Biochemist: A proline in a loop of the target, a ChrR-like cupin domain-containing protein, sits among methionine, tryptophan and phenylalanine side chains from a 70-residue minibinder.

The target sequence is: MLSSSTLTDTREHSILNDGSKIVRCDLVPWTRLSAPGLEGISYKILNFDEDRGYMVLVNTFAPKARFAPHKHLAQVEVFMLEGSFFYDNGKVFANDYMAEAGGVTHAPATDEGALMLTILHGPLQILNEEGNVAATVGIDEMYELARANNAVAHLRRKYHRATSSPT

The starting binder is: MTKAESKKWLQEQADLYFGELKDTPEARETKQRVLAKIEALLANPKDTPYGFAAAFALLLQEVVRVRRNR

Folding the sequences together gives this model.
């Protein structure tokens, strides 16, 4: 008979015997984007697949936060957990799902704040004031910022071992 | 934040992230090129927060590239 009382009651991240992963999101520190123009935006990396190139995040936007113009090179899936955010042609509320088209440039914003689950199926391009690509940000860049914030204990890199940190 | 304060913050971030890399000629040269590119991006007269966000993203991109190569 299946019962929750027969399971190990751990509050830690785990890998089940079938290879499934459980991430205790409350144990992952927020990584803040403290740069001017990105204030009030934070994320947690829950998981990624370096072979397929996707990344799963939880994002939070403080009230009145604005995200600089950027283009996602592939689809982004969003499930809204709390609040709302908008872009120039639509608004997304709590309990909504959105599939953001790949190749579209946008600058999402919120007035009341937002919390969301986000799946990025490819890197994003950060644009300069002239609308040209200034940088490309993918798993490696997001991981580096989260690593510097001690927010990657539940993650394992397949291809980018820390060769500059051997003791 | 003023432009001067924002530039100083970016320079501090460059010191932080490049300081964690192994000290090699490539890392030192890349840091100097990144600082020069940040200066060029921030000299744009359109004084918006987007140039600053772009400069920070460029810093991350280059730190990752050097770490990946070494």
């Amino acid at each position: 008979m299946l019962s929750s009382s027969t399971l190990t009651d751990t509050r830690e991240h785990s890998i089940l015997n079938d290879g499934s992963k459980i991430v205790r999101c409350d144990l992952v520190p927020w990584t803040r984007l403290s740069a001017p123009g990105l204030e009030g935006i934070s994320y947690k990396i829950l998981n990624f697949d370096e072979d397929r190139g996707y990344m799963v995040l939880v994002n939070t936007f403080a009230p009145k936060a604005r995200f600089a113009p950027h283009k996602h090179l592939a689809q982004v899936e969003v499930f809204m957990l709390e609040g709302s955010f908008f872009y120039d042609n639509g608004k997304v509320f709590a309990n909504d799902y959105m599939a953001e088209a790949g190749g579209v440039t946008h600058a999402p914003a919120t007035d009341e704040g937002a919390l969301m689950l986000t799946i990025l199926h490819g890197p994003l391009q950060i644009l300069n004031e002239e609308g040209n690509v200034a940088a490309t940000v993918g798993i490696d860049e997001m991981y580096e910022l989260a690593r510097a914030n001690n927010a990657v204990a539940h993650l394992r890199r397949k291809y980018h071992r820390a060769t500059s940190s051997p003791t | 934040m003023t432009k001067a304060e924002s530039k100083k913050w970016l320079q501090e971030q460059a010191d932080l992230y490049f300081g964690e890399l192994k000290d090699t000629p490539e890392a030192r040269e890349t840091k100097q090129r990144v600082l020069a590119k940040i200066e060029a991006l921030l000299a744009n007269p359109k004084d918006t927060p987007y140039g600053f966000a772009a400069a920070f993203a460029l810093l991350l991109q280059e730190v990752v590239r050097v770490r990946r190569n070494r």

Structural biologist: That is target P36. All structures and binding effects here are computed predictions, not measurements. Each round changes the parent sequence, the best binder so far.

Biochemist: What happens with Y to G at position 50 and L to H at position 60?

Structural biologist: In binder helix 3, Y50 rests against target A68 and P69, and L60 against target E141. Predicted binding is greatly reduced, with no reliable pose. Glycine removes the ring and may loosen the helix, but histidine could also contribute.

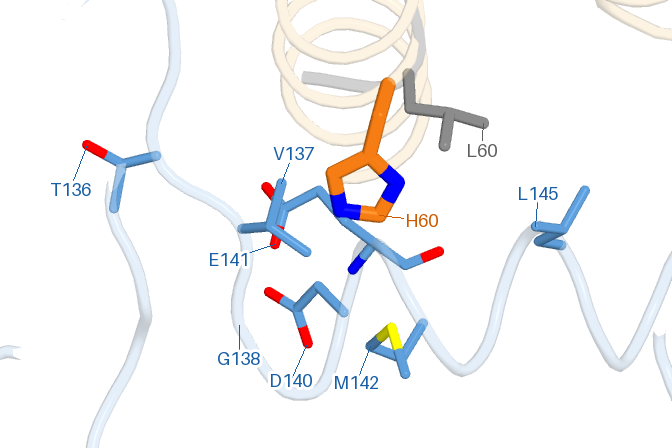
L to H at position 60, overlaid on the parent pose near target E141 and L145, with the old side chain gray, the new orange and target residues blue. The close-ups each come from a single predicted structure, whose polar contacts are dashed; some don't hold up in repeat predictions, and the text doesn't count them.

Biochemist: And N to K at position 44 with Q to K at position 61?

Structural biologist: Loop residue N44 hydrogen-bonds to target E130; Q61, in helix 3, touches target A135 and hydrogen-bonds to the T136 backbone. The modelled interface deteriorates sharply. Placement becomes uncertain, perhaps because lysine cannot reproduce one or both bonds.

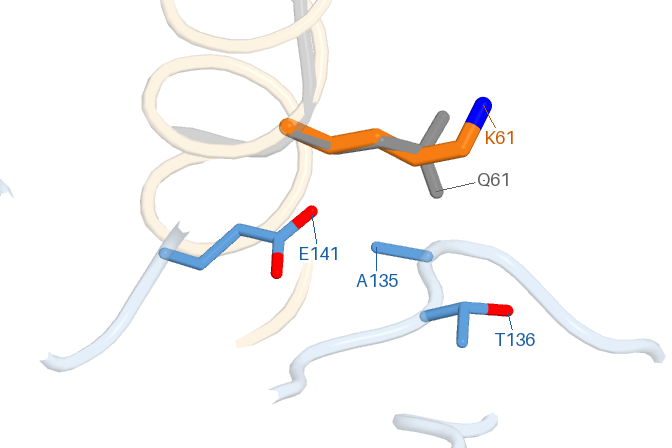
Q to K at position 61, beside target A135 and T136.

Biochemist: What about L to Y at position 58 with R to M at position 68?

Structural biologist: In helix 3, L58 grazes target A134 and A135, while R68 forms a salt bridge with target D140. Predicted binding is improved, and both changes carry forward. Y58 remains peripheral, while M68 meets target Y159. That packing may outweigh an exposed salt bridge, though neither change is isolated.

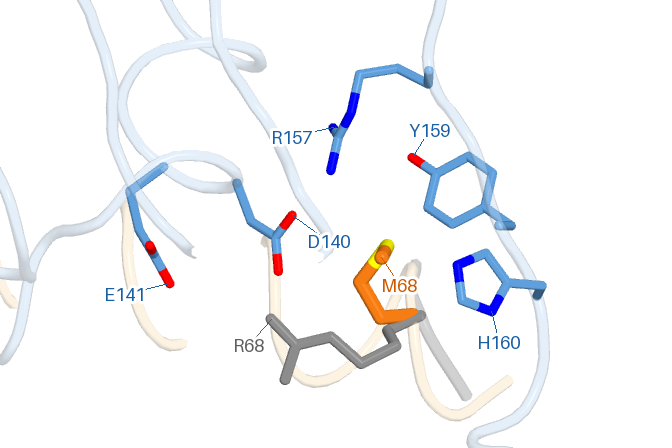
R to M at position 68, near target D140 and Y159.

Biochemist: Next, W to L at position 9 and Y to K at position 50?

Structural biologist: W9, in helix 1, covers target S34, A35 and P36; Y50 meets target A68 and P69. Predicted binding is strongly reduced, leaving no dependable pose. Aromatic rings stack well on prolines, so either loss could matter.

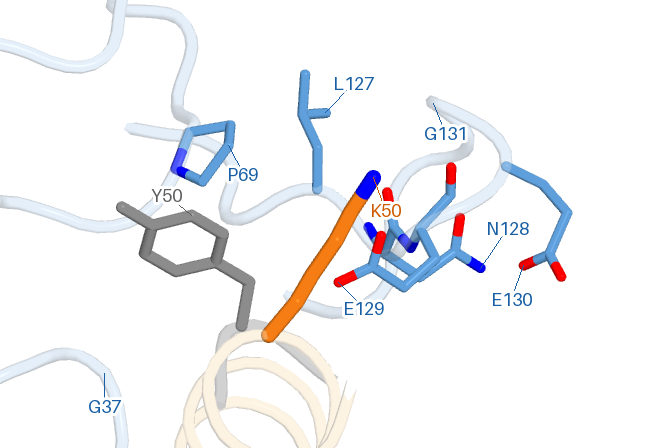
Y to K at position 50, overlaid on the parent pose near target P69 and E129.

Biochemist: How do Y to R at position 17 and V to K at position 64 fare?

Structural biologist: Y17, in helix 1, contacts target E144, L145 and A148; V64, in helix 3, contacts target D140, E141 and E144. The modelled interface deteriorates severely, with no trustworthy placement. Although this target helix is acidic, added positive charge apparently cannot replace the packing.

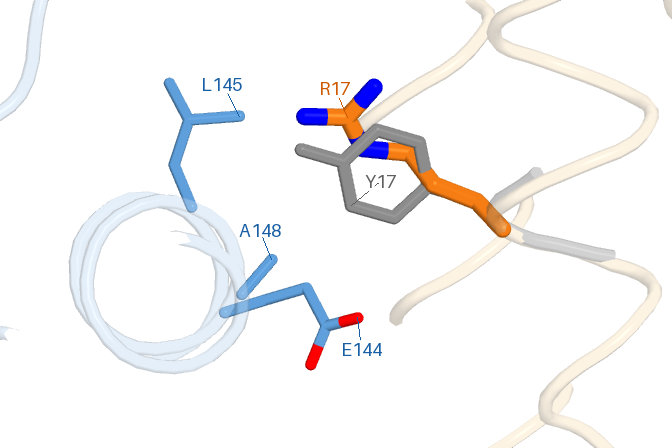
Y to R at position 17, overlaid on the parent pose near target E144, L145 and A148.

Biochemist: And Y to F at position 58 with V to A at position 64?

Structural biologist: Y58 brushes target A134 and A135, and V64 lies against those three acidic residues. Predicted binding is greatly reduced, and the pose is uncertain. Alanine may be too short to pack there, though the lost hydroxyl cannot be excluded.

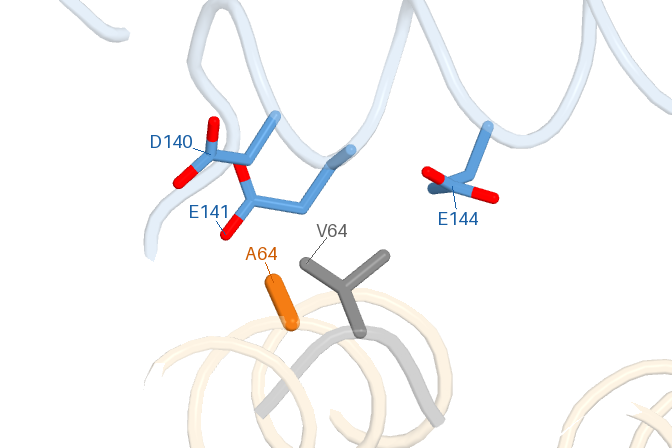
V to A at position 64, facing target D140, E141 and E144.

Biochemist: What does A to V at position 57 do alone?

Structural biologist: A57, in helix 3, sits against target I126. The modelled interface deteriorates markedly. V57 meets target A135 and V137 instead. Some contacts form elsewhere, but binder T48, A54 and L60 lose contacts with target E129, N128 and E141, respectively. The extra bulk probably shifts the helix.

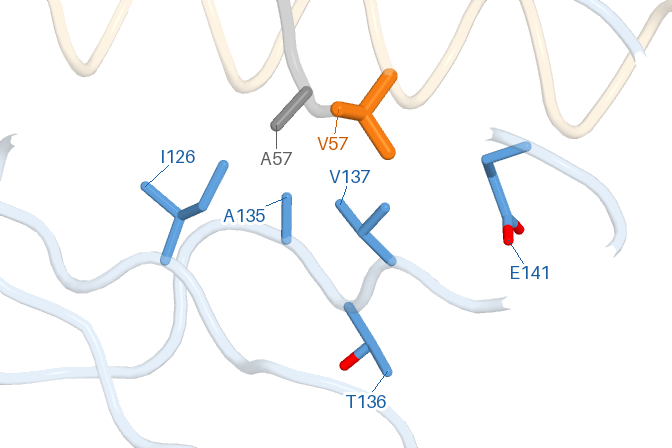
A to V at position 57, among target I126, A135 and V137.

Biochemist: Then Y to K at position 58 and Q to T at position 61?

Structural biologist: Y58 skims target A134 and A135, while Q61 bonds to the target's T136 backbone. Predicted binding is heavily reduced, without a credible pose. Threonine may not reach that backbone, but lysine's share is unknown.

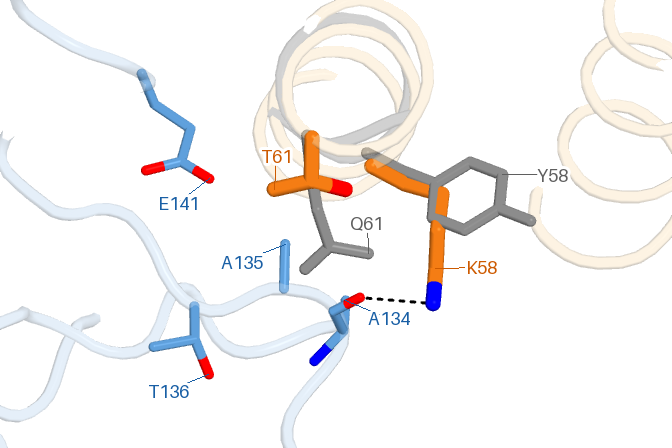
Y to K at position 58 and Q to T at position 61, along target A134, A135 and T136.

Biochemist: What about Q to N at position 13 and M to R at position 68?

Structural biologist: Q13, in helix 1, has no lasting target contact; M68 touches target Y159. The modelled interface deteriorates greatly. N13 also lacks a steady partner, and R68 regains the bridge to target D140. Lost methionine packing or asparagine's poor helix propensity could be responsible.

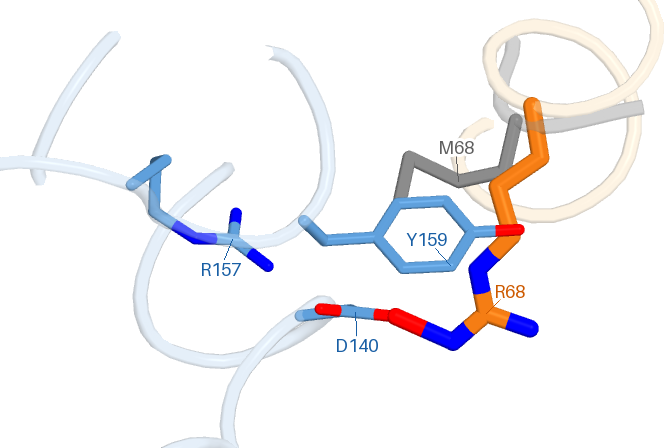
M to R at position 68, near target D140 and Y159.

Biochemist: And the round with D to S at position 47?

Structural biologist: D47, in the loop before helix 3, makes no consistent target contact. Predicted binding is improved, so serine joins the parent sequence. S47 only brushes target E129, but binder T48 gains a backbone hydrogen bond to it, and binder M68 settles against target D140. Removing a negative charge probably eases the loop's approach to that glutamate.

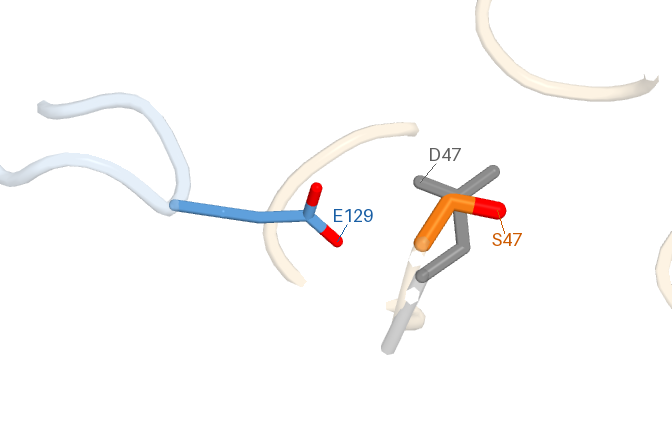
D to S at position 47, beside target E129.

Biochemist: What follows from Q to L at position 61 and M to S at position 68?

Structural biologist: Q61 engages target A135 and T136, and M68 target D140. Predicted binding is sharply reduced. L61 still touches target A135, but its side chain cannot hydrogen-bond. S68 has no steady contact, and binder R70 loses its salt bridge to target D140. These losses plausibly add up.

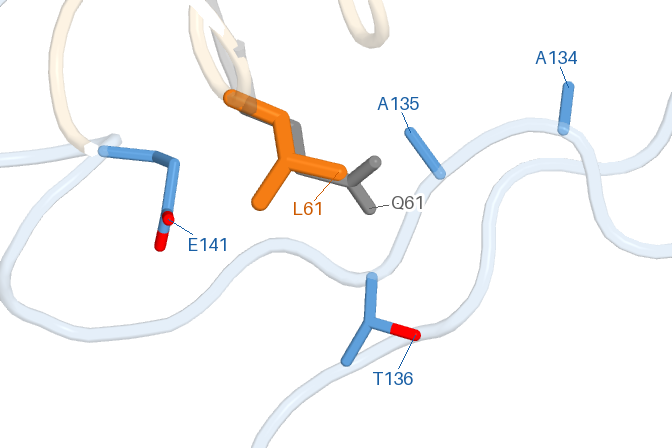
Q to L at position 61, beside target A135 and T136.

Biochemist: Next, P to N at position 49 with N to L at position 69?

Structural biologist: P49, starting helix 3, lightly touches target P36 and G37; loop residue N69 has no stable target partner. The modelled interface deteriorates. N49 packs against target P36 and L69 stays unengaged, while binder R70 loses its bridge to target D140. That loss may matter, as may losing proline's rigidity.

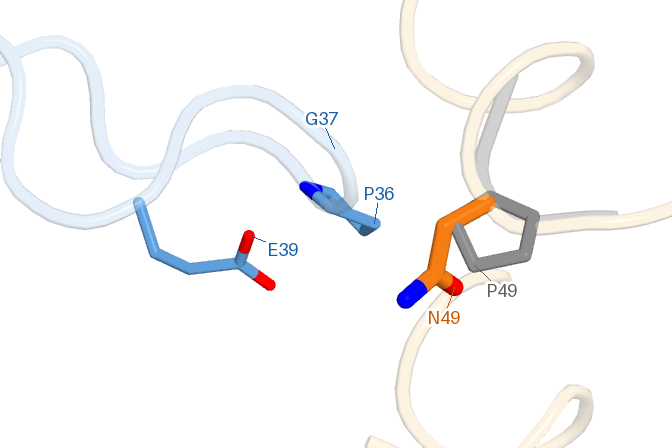
P to N at position 49, near target P36 and G37.

Biochemist: And L to P at position 60?

Structural biologist: In this parent sequence, L60 leans on target L145. Predicted binding is greatly reduced, and no convincing pose emerges. Proline lacks a backbone amide hydrogen and probably disrupts helix 3.

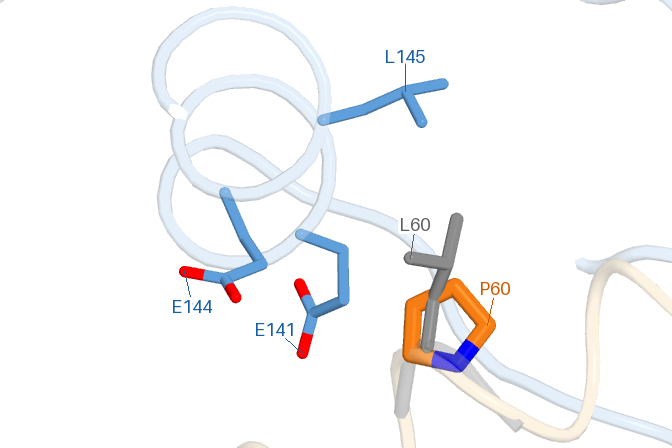
L to P at position 60, overlaid on the parent pose near target E141, E144 and L145.

Biochemist: How about S to E at position 47?

Structural biologist: S47 grazes target E129. Predicted binding is reduced. E47 holds no steady contact, which fits the idea that target E129 repels glutamate and aspartate alike.

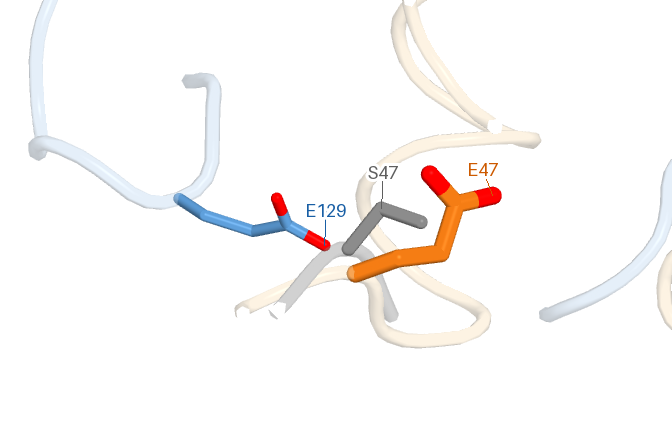
S to E at position 47, beside target E129.

Biochemist: What of G to N at position 51 with A to L at position 53?

Structural biologist: Early in helix 3, the G51 backbone hydrogen-bonds to target E129, and A53 touches target L38. The modelled interface deteriorates severely. L53 keeps that contact, but N51 scarcely reaches target E129, and binder T48 loses its bonds to it. New hydrogen bonds from binder Y50 to the target's P69 and L127 backbones suggest that added bulk repositions this end.

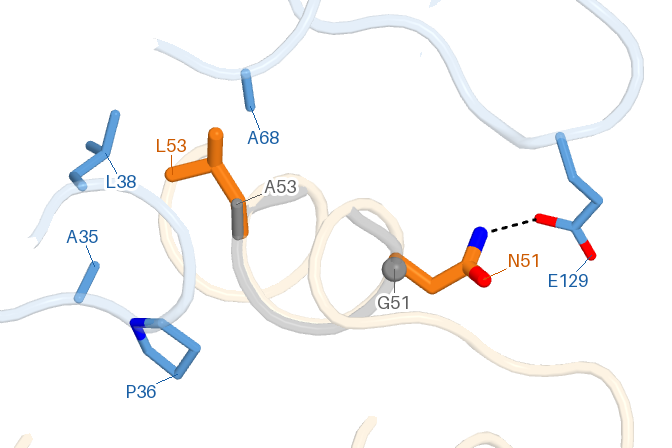
G to N at position 51 and A to L at position 53, near target L38 and E129.

Biochemist: And A to M at position 53 alone?

Structural biologist: A53 rests on target L38. Predicted binding is reduced. M53 reaches target A68 and I126 as well as L38, so the contacts alone do not explain this; crowding is possible.

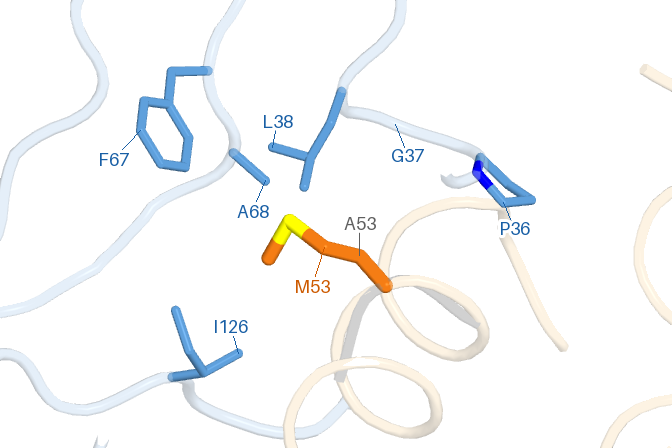
A to M at position 53, among target L38, A68 and I126.

Biochemist: What about W to F at position 9 and S to N at position 47?

Structural biologist: W9 spans target S34 through P36, and S47 skims target E129. Predicted binding is strongly reduced, with the pose unresolved. The smaller ring may cover the proline loop less well, though asparagine may contribute.

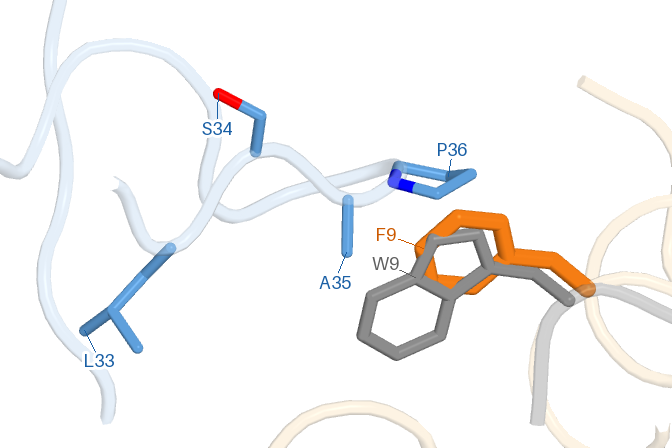
W to F at position 9, against target S34, A35 and P36.

Biochemist: And L to A at position 42 with L to I at position 60?

Structural biologist: L42, in helix 2, has no persistent target contact; L60 touches target L145. The modelled interface improves, and both changes are kept. A42 remains unengaged, while I60 spans target E141, E144 and L145. Binder A53 also gains target G37, and binder R67 target T163. Isoleucine's branching may fit better, but its effect cannot be separated from alanine's.

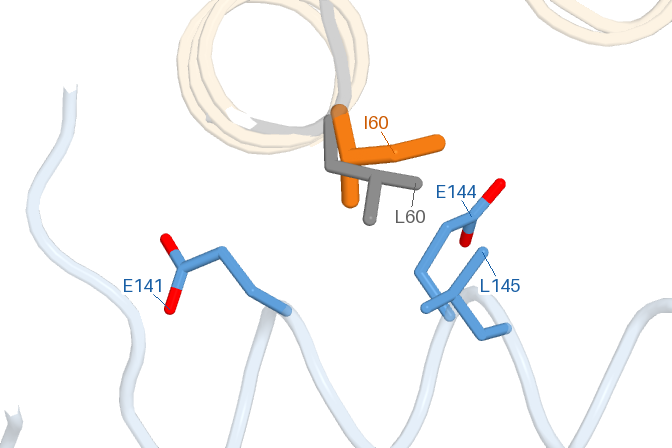
L to I at position 60, facing target E141, E144 and L145.

Biochemist: Which design ranks highest overall?

Structural biologist: That one, carrying A42, S47, Y58, I60 and M68, with predicted binding greatly improved over the start.

Its sequence is: MTKAESKKWLQEQADLYFGELKDTPEARETKQRVLAKIEALAANPKSTPYGFAAAFAYLIQEVVRVRMNR

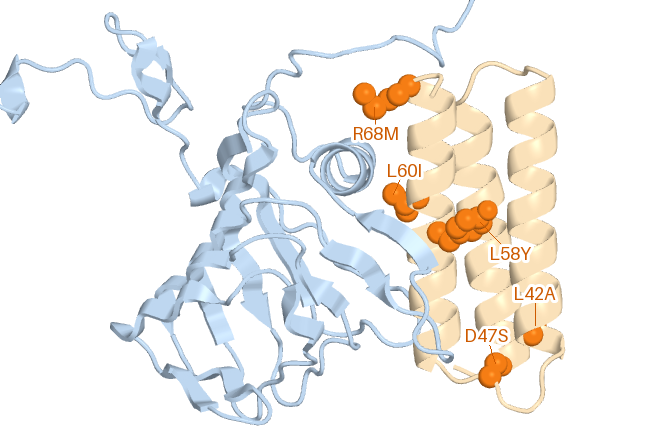
The final complex, target pale blue and binder pale orange, with side chains differing from the start as orange spheres.

Biochemist: So what does this target want from a binder?

Structural biologist: The predictions favor aromatic binder residues on the target's prolines: W9 and F52 on target P36, and Y50 on target P69. They favor small binder residues at 51, 53 and 57, glutamine at 61 to reach the target's T136 backbone, and neutral serine at 47 beside target E129. Against the acidic target helix, they favor packing by binder Y17, I60, V64 and M68, bordered by salt bridges from binder E20, R67 and R70.

Single changes argue against negative charge at binder position 47, bulk at 53 or 57, and proline at 60. The other preferences, including avoiding positive charges in place of packing residues, rest on paired changes or modelled contacts and are less certain.